Target, an archaeal DUF1508 family protein: MEWHRRRDLEGGKELGVWLCQDETGTITEELYVESHEYRGDDFDTYTATPTGEWTHLGSFKTPKEAFAAAREHIDSTAGSLVTEP

Starting antibody Fv: VH: EVQLQESGPSLVKPSQTLSLTCSVTGDSIRSHHWSWIRKFPGNKLEYMGYISPSGNTYYHPSLKSRISITRDTSKNQYYLQLNSVTTEDTATYYCASKRLDVWGAGTTVTVSS VL: DIVLTQSPATLSVTPGDSVSLSCRASQSVDLILHWYQQKSHESPRLLIKYINQLDSGIPSRFSGSGSGTDFTLSINSVETEDFGMYFCQQNSNRLATFGGGTKLEIK

Predicted starting complex, target first:
Amino acid sequence: MEWHRRRDLEGGKELGVWLCQDETGTITEELYVESHEYRGDDFDTYTATPTGEWTHLGSFKTPKEAFAAAREHIDSTAGSLVTEP
Amino acid sequence: EVQLQESGPSLVKPSQTLSLTCSVTGDSIRSHHWSWIRKFPGNKLEYMGYISPSGNTYYHPSLKSRISITRDTSKNQYYLQLNSVTTEDTATYYCASKRLDVWGAGTTVTVSS
Amino acid sequence: DIVLTQSPATLSVTPGDSVSLSCRASQSVDLILHWYQQKSHESPRLLIKYINQLDSGIPSRFSGSGSGTDFTLSINSVETEDFGMYFCQQNSNRLATFGGGTKLEIK
């Protein structure tokens, strides 16, 4: 299992998207960190599966906390994070 | 099985507010991200925005000043409000899951005098 | 913004023909590129996700390929039920965008 980060860098705030691939290159899971424009500094971390199952991992006051939740999820799958584009 | 159904007026006058409802069955609206998409005459699709499980929203930058997406979890519904419409807002409006794998049937709204 | 350009705008074929539909992105979209079919009076239907993964229940005559900025939807031996609009869609950032569509019609 390998996790690949896909992100669109914009000034001041980060939005994280990761895709989990198995040994055959099949996408098995998506992981997201999102910021919200209209509710101050809230950040959400959540996952989705190819079968449409969504799991909200949490809402956080800082991006550091939201990304920490994302990292914890990656580690729990025993997957490797690939940091290169 | 998740099913989505749009409802609202088919005709709205310029400068008025367009209001649409999406009714969700087969799952709780609190558990997922839900989106609004529209298709213009000529088959151009535009993603308008979404509402998250926590109730937070994200909007297309071109619509940000006049769009609102809200929800009522007790009715299992979410809503689109688009202010100050013009004839360029004439389109078929769809509600859909954020991943765009489940779509409503669509409702056609004409903006005309 | 990421612009998706689909070509051709219209493709006229006879049932049984094999066809390829092109989607070109203005910048790299990574793996998050999907294909939708929309028939007259219907909502869009997801066909292919993540460039080349068929959605559940989609016939094997459909396939997807490509990388970076150039992507292709292929239909081997078009059937009469396949006529309609086809859209590519990218979701590499928070703002999803769609291609302008290709109309597949009977010759």

The site spans target strands carrying L19, I27, E30, E34, D44, Y46 and W54, and loops carrying R6, E10, H36 and P50. Binder residues are marked HC (heavy chain) or LC (light chain), numbered sequentially along each chain; unmarked residues are the target's. Each candidate is compared with the parent sequence, the best design so far. All structures and binding outcomes are computed, and none has been checked by experiment.

HC R99, in CDR-H3, forms a salt bridge with E30, hydrogen-bonds to the T49 backbone and rests against P50 and W54. Does HC R99L hurt or help predicted binding?

Prediction: Neither, so the parent stays. Leucine keeps only the W54 contact, and HC N56 loses its hydrogen bond to R39. The arginine's polar contacts seem dispensable in this setting.

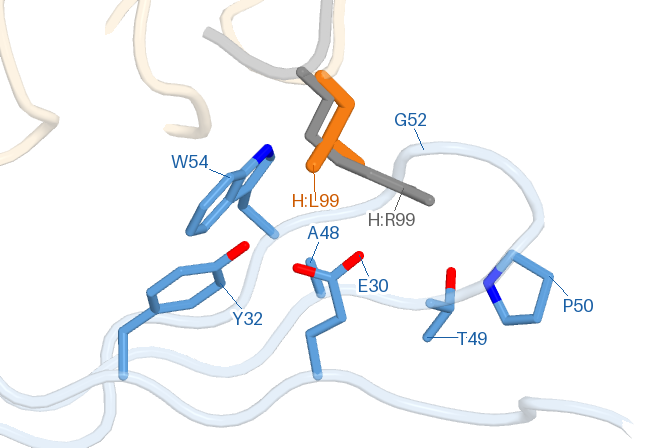
HC R99L near target E30, T49, P50 and W54, with the old side chain gray, the new one orange and target residues blue. These views use one predicted model apiece and draw its polar contacts as dashes; the text goes by what most predictions agree on, which may be fewer bonds.

HC H32, in CDR-H1, lies against W54. True or false: HC H32N strengthens predicted binding.

Prediction: False; binding is essentially unchanged, and the change is set aside. Asparagine keeps the contact and adds a hydrogen bond to W54. LC N91 gains a backbone bond to R6 while HC N56 loses its bond to R39, so gains and loss may cancel.

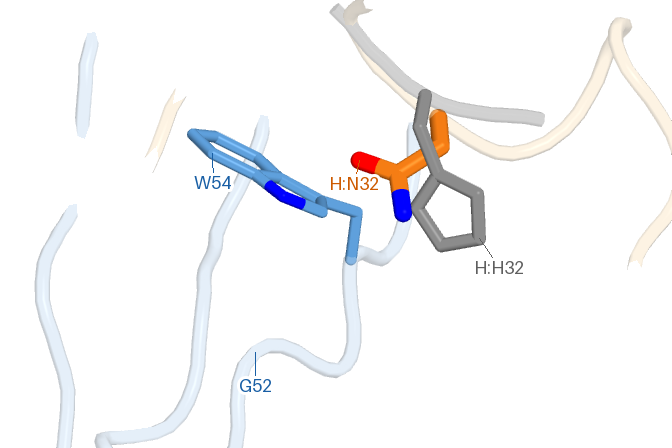
HC H32N beside target G52 and W54.

LC Q53, in CDR-L2, sits against T26 and I27 and hydrogen-bonds to the I27 backbone. What does LC Q53N do to modelled affinity?

Prediction: Lowers it sharply. The candidate cannot be placed reliably on the target. Asparagine offers the same amide on a side chain one carbon shorter, which may leave the strand's backbone out of reach.

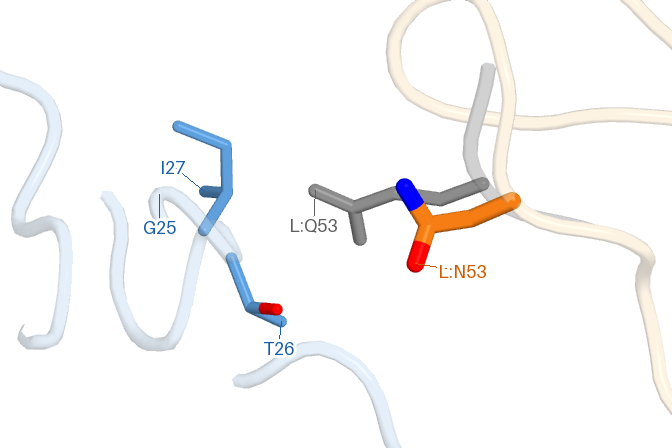
LC Q53N laid onto the parent's pose, by target G25, T26 and I27.

In CDR-H2, HC S54 hydrogen-bonds to D44, and HC T57 only grazes H36 and Y38. Is HC S54W/T57A a good or bad idea for predicted binding?

Prediction: Bad idea; binding drops, and the binding mode becomes uncertain. A bulky, rigid indole may fit poorly where a small hydroxyl met an acid, though the alanine could also contribute.

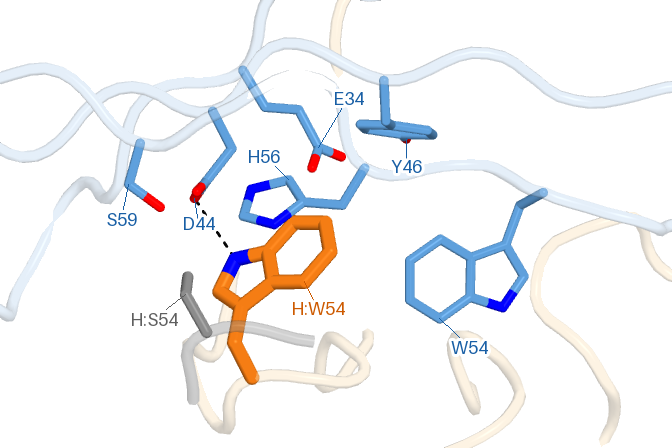
HC S54W among target D44, Y46, H56 and S59.

HC N56, in CDR-H2, contacts H36 and hydrogen-bonds to R39, while LC Q53 holds the I27 backbone. Say whether HC N56W/LC Q53S hurts or helps predicted binding.

Prediction: Hurts. No dependable pose emerges. Tryptophan may crowd the H36 loop, and serine shortens LC Q53 as asparagine did, but their effects cannot be separated.

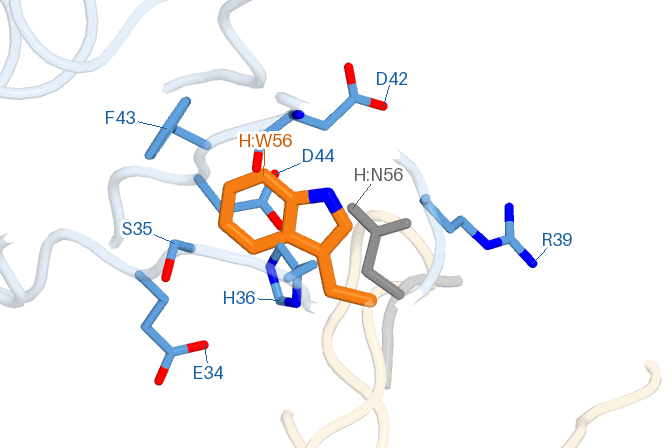
HC N56W laid onto the parent's pose, near target H36, R39 and D44.

HC H32 touches W54, and LC D30, in CDR-L1, forms a salt bridge with R6. True or false: HC H32R/LC D30R improves predicted binding.

Prediction: False; binding gets much weaker, with no trustworthy pose. Putting a positive charge opposite R6 plausibly turns attraction into repulsion, although the long arginine beside W54 may share the blame.

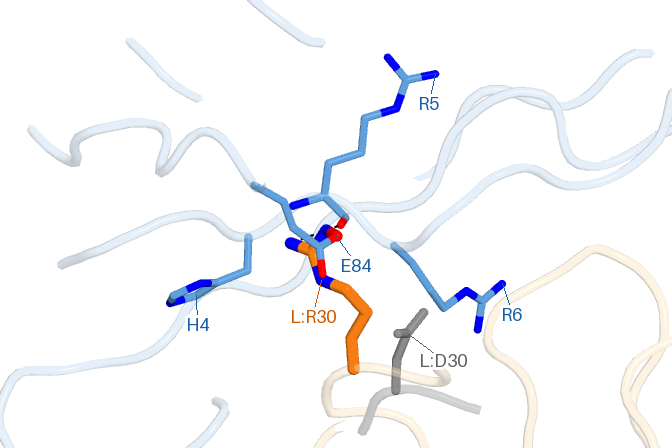
LC D30R near target H4, R5, R6 and E84.

HC Y59, in CDR-H2, leans on Y38. LC Y50, in CDR-L2, covers I27 and E30 and hydrogen-bonds to the latter. What does HC Y59T/LC Y50V do to expected affinity?

Prediction: Lowers it greatly, leaving the docking unresolved. Two broad rings give way to short, branched side chains that probably cannot span the same gaps, and valine has no hydroxyl for E30. Either loss could be responsible.

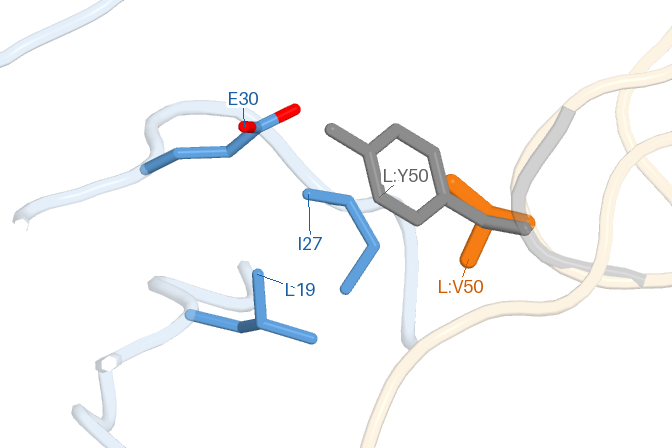
LC Y50V laid onto the parent's pose, by target L19, I27 and E30.

In CDR-H3, HC K98 pairs with E34, hydrogen-bonds to Y46 and touches W54, while HC D101 just brushes G52. HC K98R/D101Y: good idea or bad idea for predicted binding?

Prediction: Good idea; affinity rises, and this becomes the parent sequence. Arginine keeps the E34 salt bridge without the lysine's other contacts, and tyrosine settles against P50 and T51. HC H32 slips from W54, and HC Y59 from Y38. Aromatic rings suit proline, and dropping an acid may suit this acid-rich target, but neither change can be credited alone.

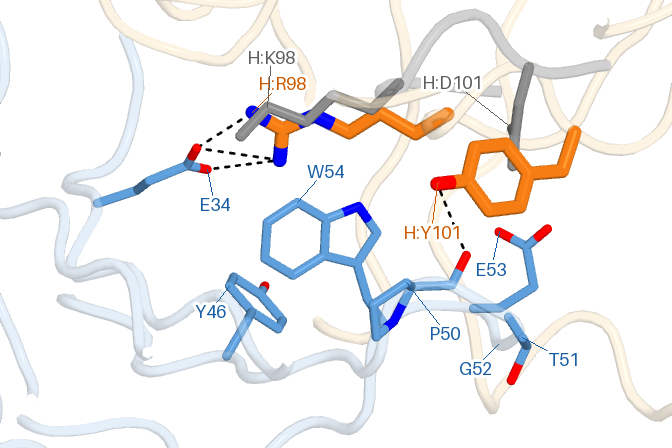
HC K98R/D101Y with target E34, Y46, P50, T51 and W54.

HC S54 still offers its hydroxyl to D44. Does HC S54K hurt or help predicted binding?

Prediction: Helps, and the change is carried forward. Lysine stretches along H56 and S59, hydrogen-bonding to S59. Elsewhere, HC N56 bonds to H36, and the LC N91 backbone to R6. A flexible, positive side chain probably suits the surroundings of D44 in a way tryptophan may not.

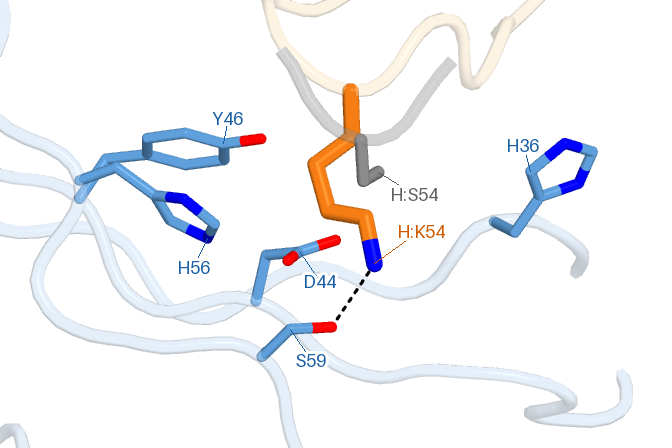
HC S54K among target D44, H56 and S59.

In the current parent, HC H32 only skims G52, E53 and W54. True or false: HC H32N now strengthens predicted binding.

Prediction: True, binding improves, and the candidate becomes the parent. Asparagine again hydrogen-bonds to W54. Earlier it replaced a histidine already in good contact; here it replaces one doing little, which may be why the same change now pays.

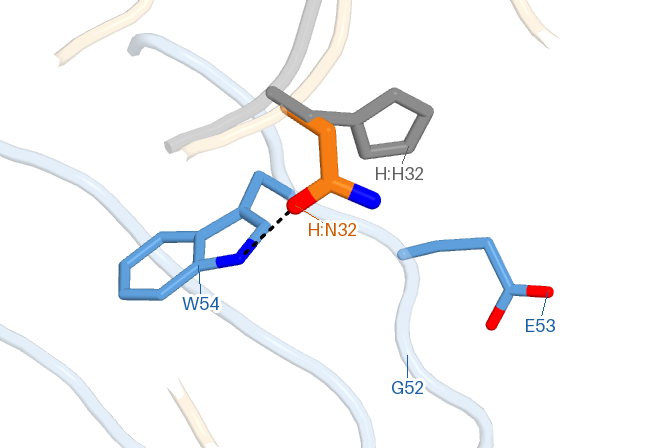
HC H32N beside target G52, E53 and W54.

LC Y50 now contacts P50 as well as I27 and E30, and keeps its hydrogen bond to E30. What does LC Y50L do to modelled affinity?

Prediction: Lowers it steeply. Leucine reaches only I27. HC N32 gains contacts, but HC R99 leaves A48 and LC S28 loses a backbone bond to R7. As the valine candidate hinted, hydrophobicity alone seems insufficient: the position appears to need the ring's breadth, its hydroxyl or both.

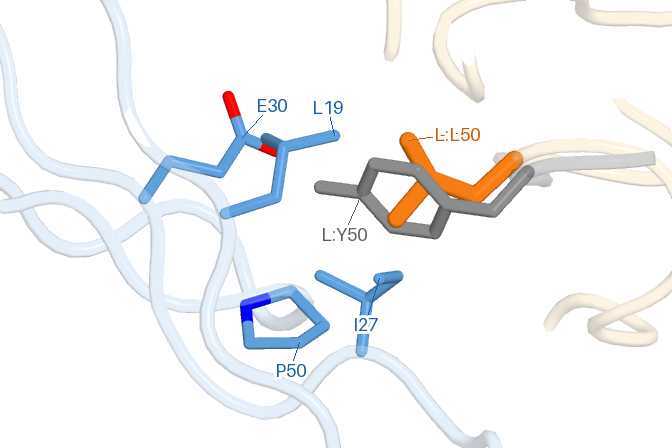
LC Y50L with target L19, I27, E30 and P50.

HC N56 rests on H36 and hydrogen-bonds to it. Is HC N56I a good or bad idea for predicted binding?

Prediction: Neither, really. Binding holds steady, and the parent is retained. Isoleucine keeps the H36 contact without the bond, and HC Y58 moves against E37. A medium-sized side chain seems enough here, polar or not.

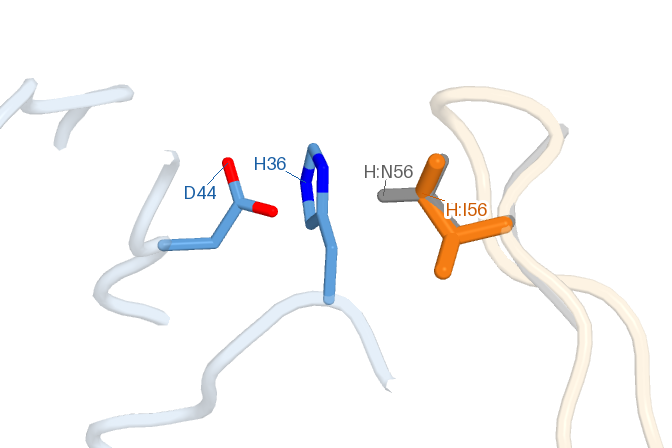
HC N56I near target H36 and D44.

LC N91, in CDR-L3, makes a backbone hydrogen bond to R6. Say whether LC N91D hurts or helps predicted binding.

Prediction: Hurts badly. The backbone bond survives, but LC S92 loses its bond to E10, LC Y50 leaves P50 and HC R99 leaves A48, while HC N32 and HC H33 gain bonds. These shifts do not clearly explain so large a drop. The added negative charge may be poorly accommodated despite the nearby arginine.

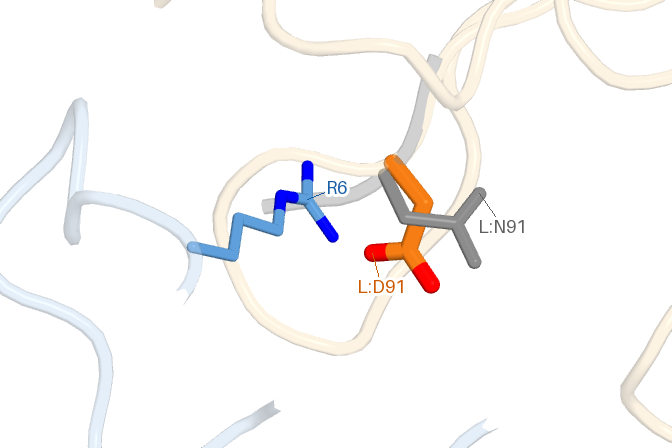
LC N91D beside target R6.

HC Y58, in CDR-H2, lies at the fringe of E37, and HC Y101 covers P50 and G52. True or false: HC Y58F/Y101T strengthens predicted binding.

Prediction: False; binding weakens severely. Phenylalanine stays as peripheral as its predecessor, but threonine scarcely reaches the P50 loop. Among other shifts, LC K49 loses its hydrogen bond to the P50 backbone. Losing the ring over that loop is the likelier cause, though it is not tested alone.

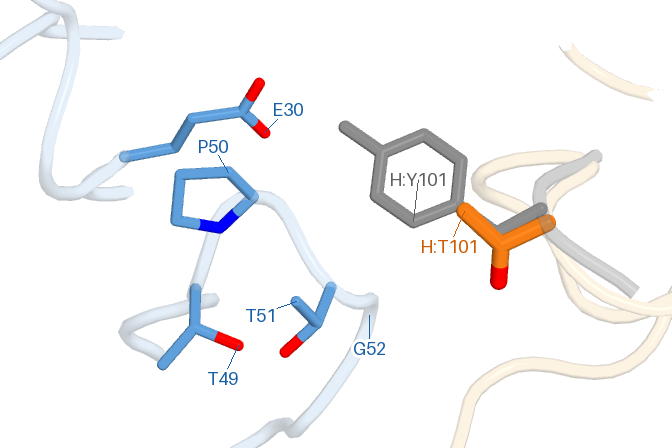
HC Y101T near target P50, T51 and G52.

LC D30 now lies against R6 and hydrogen-bonds to the R7 backbone. What does LC D30G do to expected affinity?

Prediction: Lowers it. Glycine makes only glancing contact with R6 and E84, and LC Y50 leaves P50, despite added contacts from HC N32 and HC R98. Together with the arginine candidate, this suggests that an acid is useful beside this basic loop.

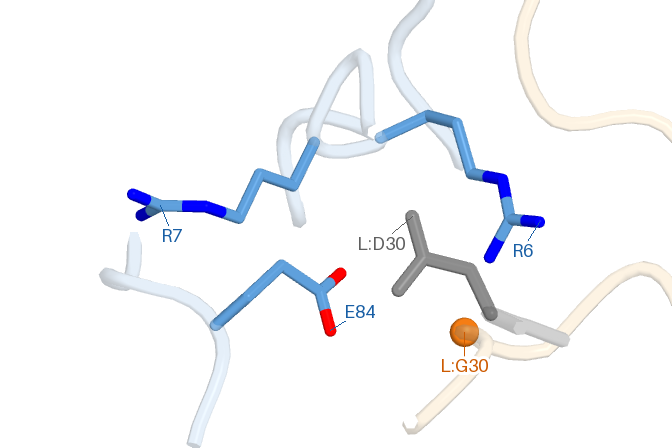
LC D30G with target R6, R7 and E84.

The best design is HC H32N/S54K/K98R/D101Y with the light chain unchanged. Its modelled interface is confident, and it is predicted to bind far better than the start.

Final sequence: VH: EVQLQESGPSLVKPSQTLSLTCSVTGDSIRSNHWSWIRKFPGNKLEYMGYISPKGNTYYHPSLKSRISITRDTSKNQYYLQLNSVTTEDTATYYCASRRLYVWGAGTTVTVSS VL: DIVLTQSPATLSVTPGDSVSLSCRASQSVDLILHWYQQKSHESPRLLIKYINQLDSGIPSRFSGSGSGTDFTLSINSVETEDFGMYFCQQNSNRLATFGGGTKLEIK

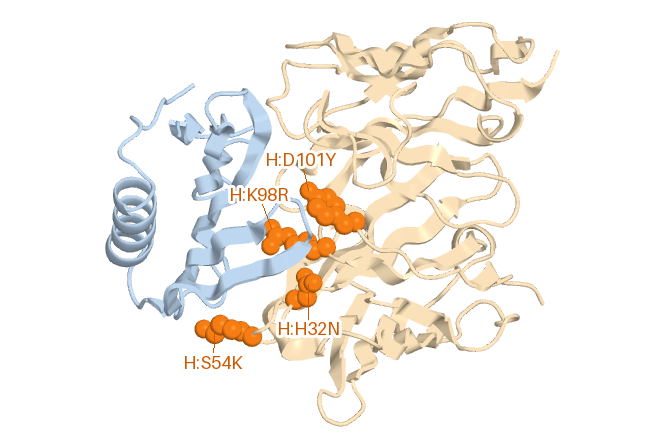
The final complex, with the target pale blue, the binder pale orange and side chains that differ from the start as orange spheres.

Against this target, the predictions favor positive side chains facing the acidic strands: HC R98 at E34, and HC K54, which in the final model also forms a salt bridge with D44. HC R99 pairs with E30, although leucine matches it in the starting design. They also favor an aromatic ring at HC 101 over the P50 loop and, once the other changes are present, a small amide at HC 32 for W54. HC 56 accepts asparagine or isoleucine.

On the light chain, the predictions favor keeping Y50 across target I27 and E30, Q53 for its reach to the I27 backbone, D30 beside target R6 and R7, and a neutral N91. They argue against shortening LC Q53, making LC Y50 aliphatic, stripping LC D30 of its acid or adding one at LC 91. On the evidence of paired changes only, tryptophan at HC 54 or 56 and a small residue at HC 101 are also best avoided.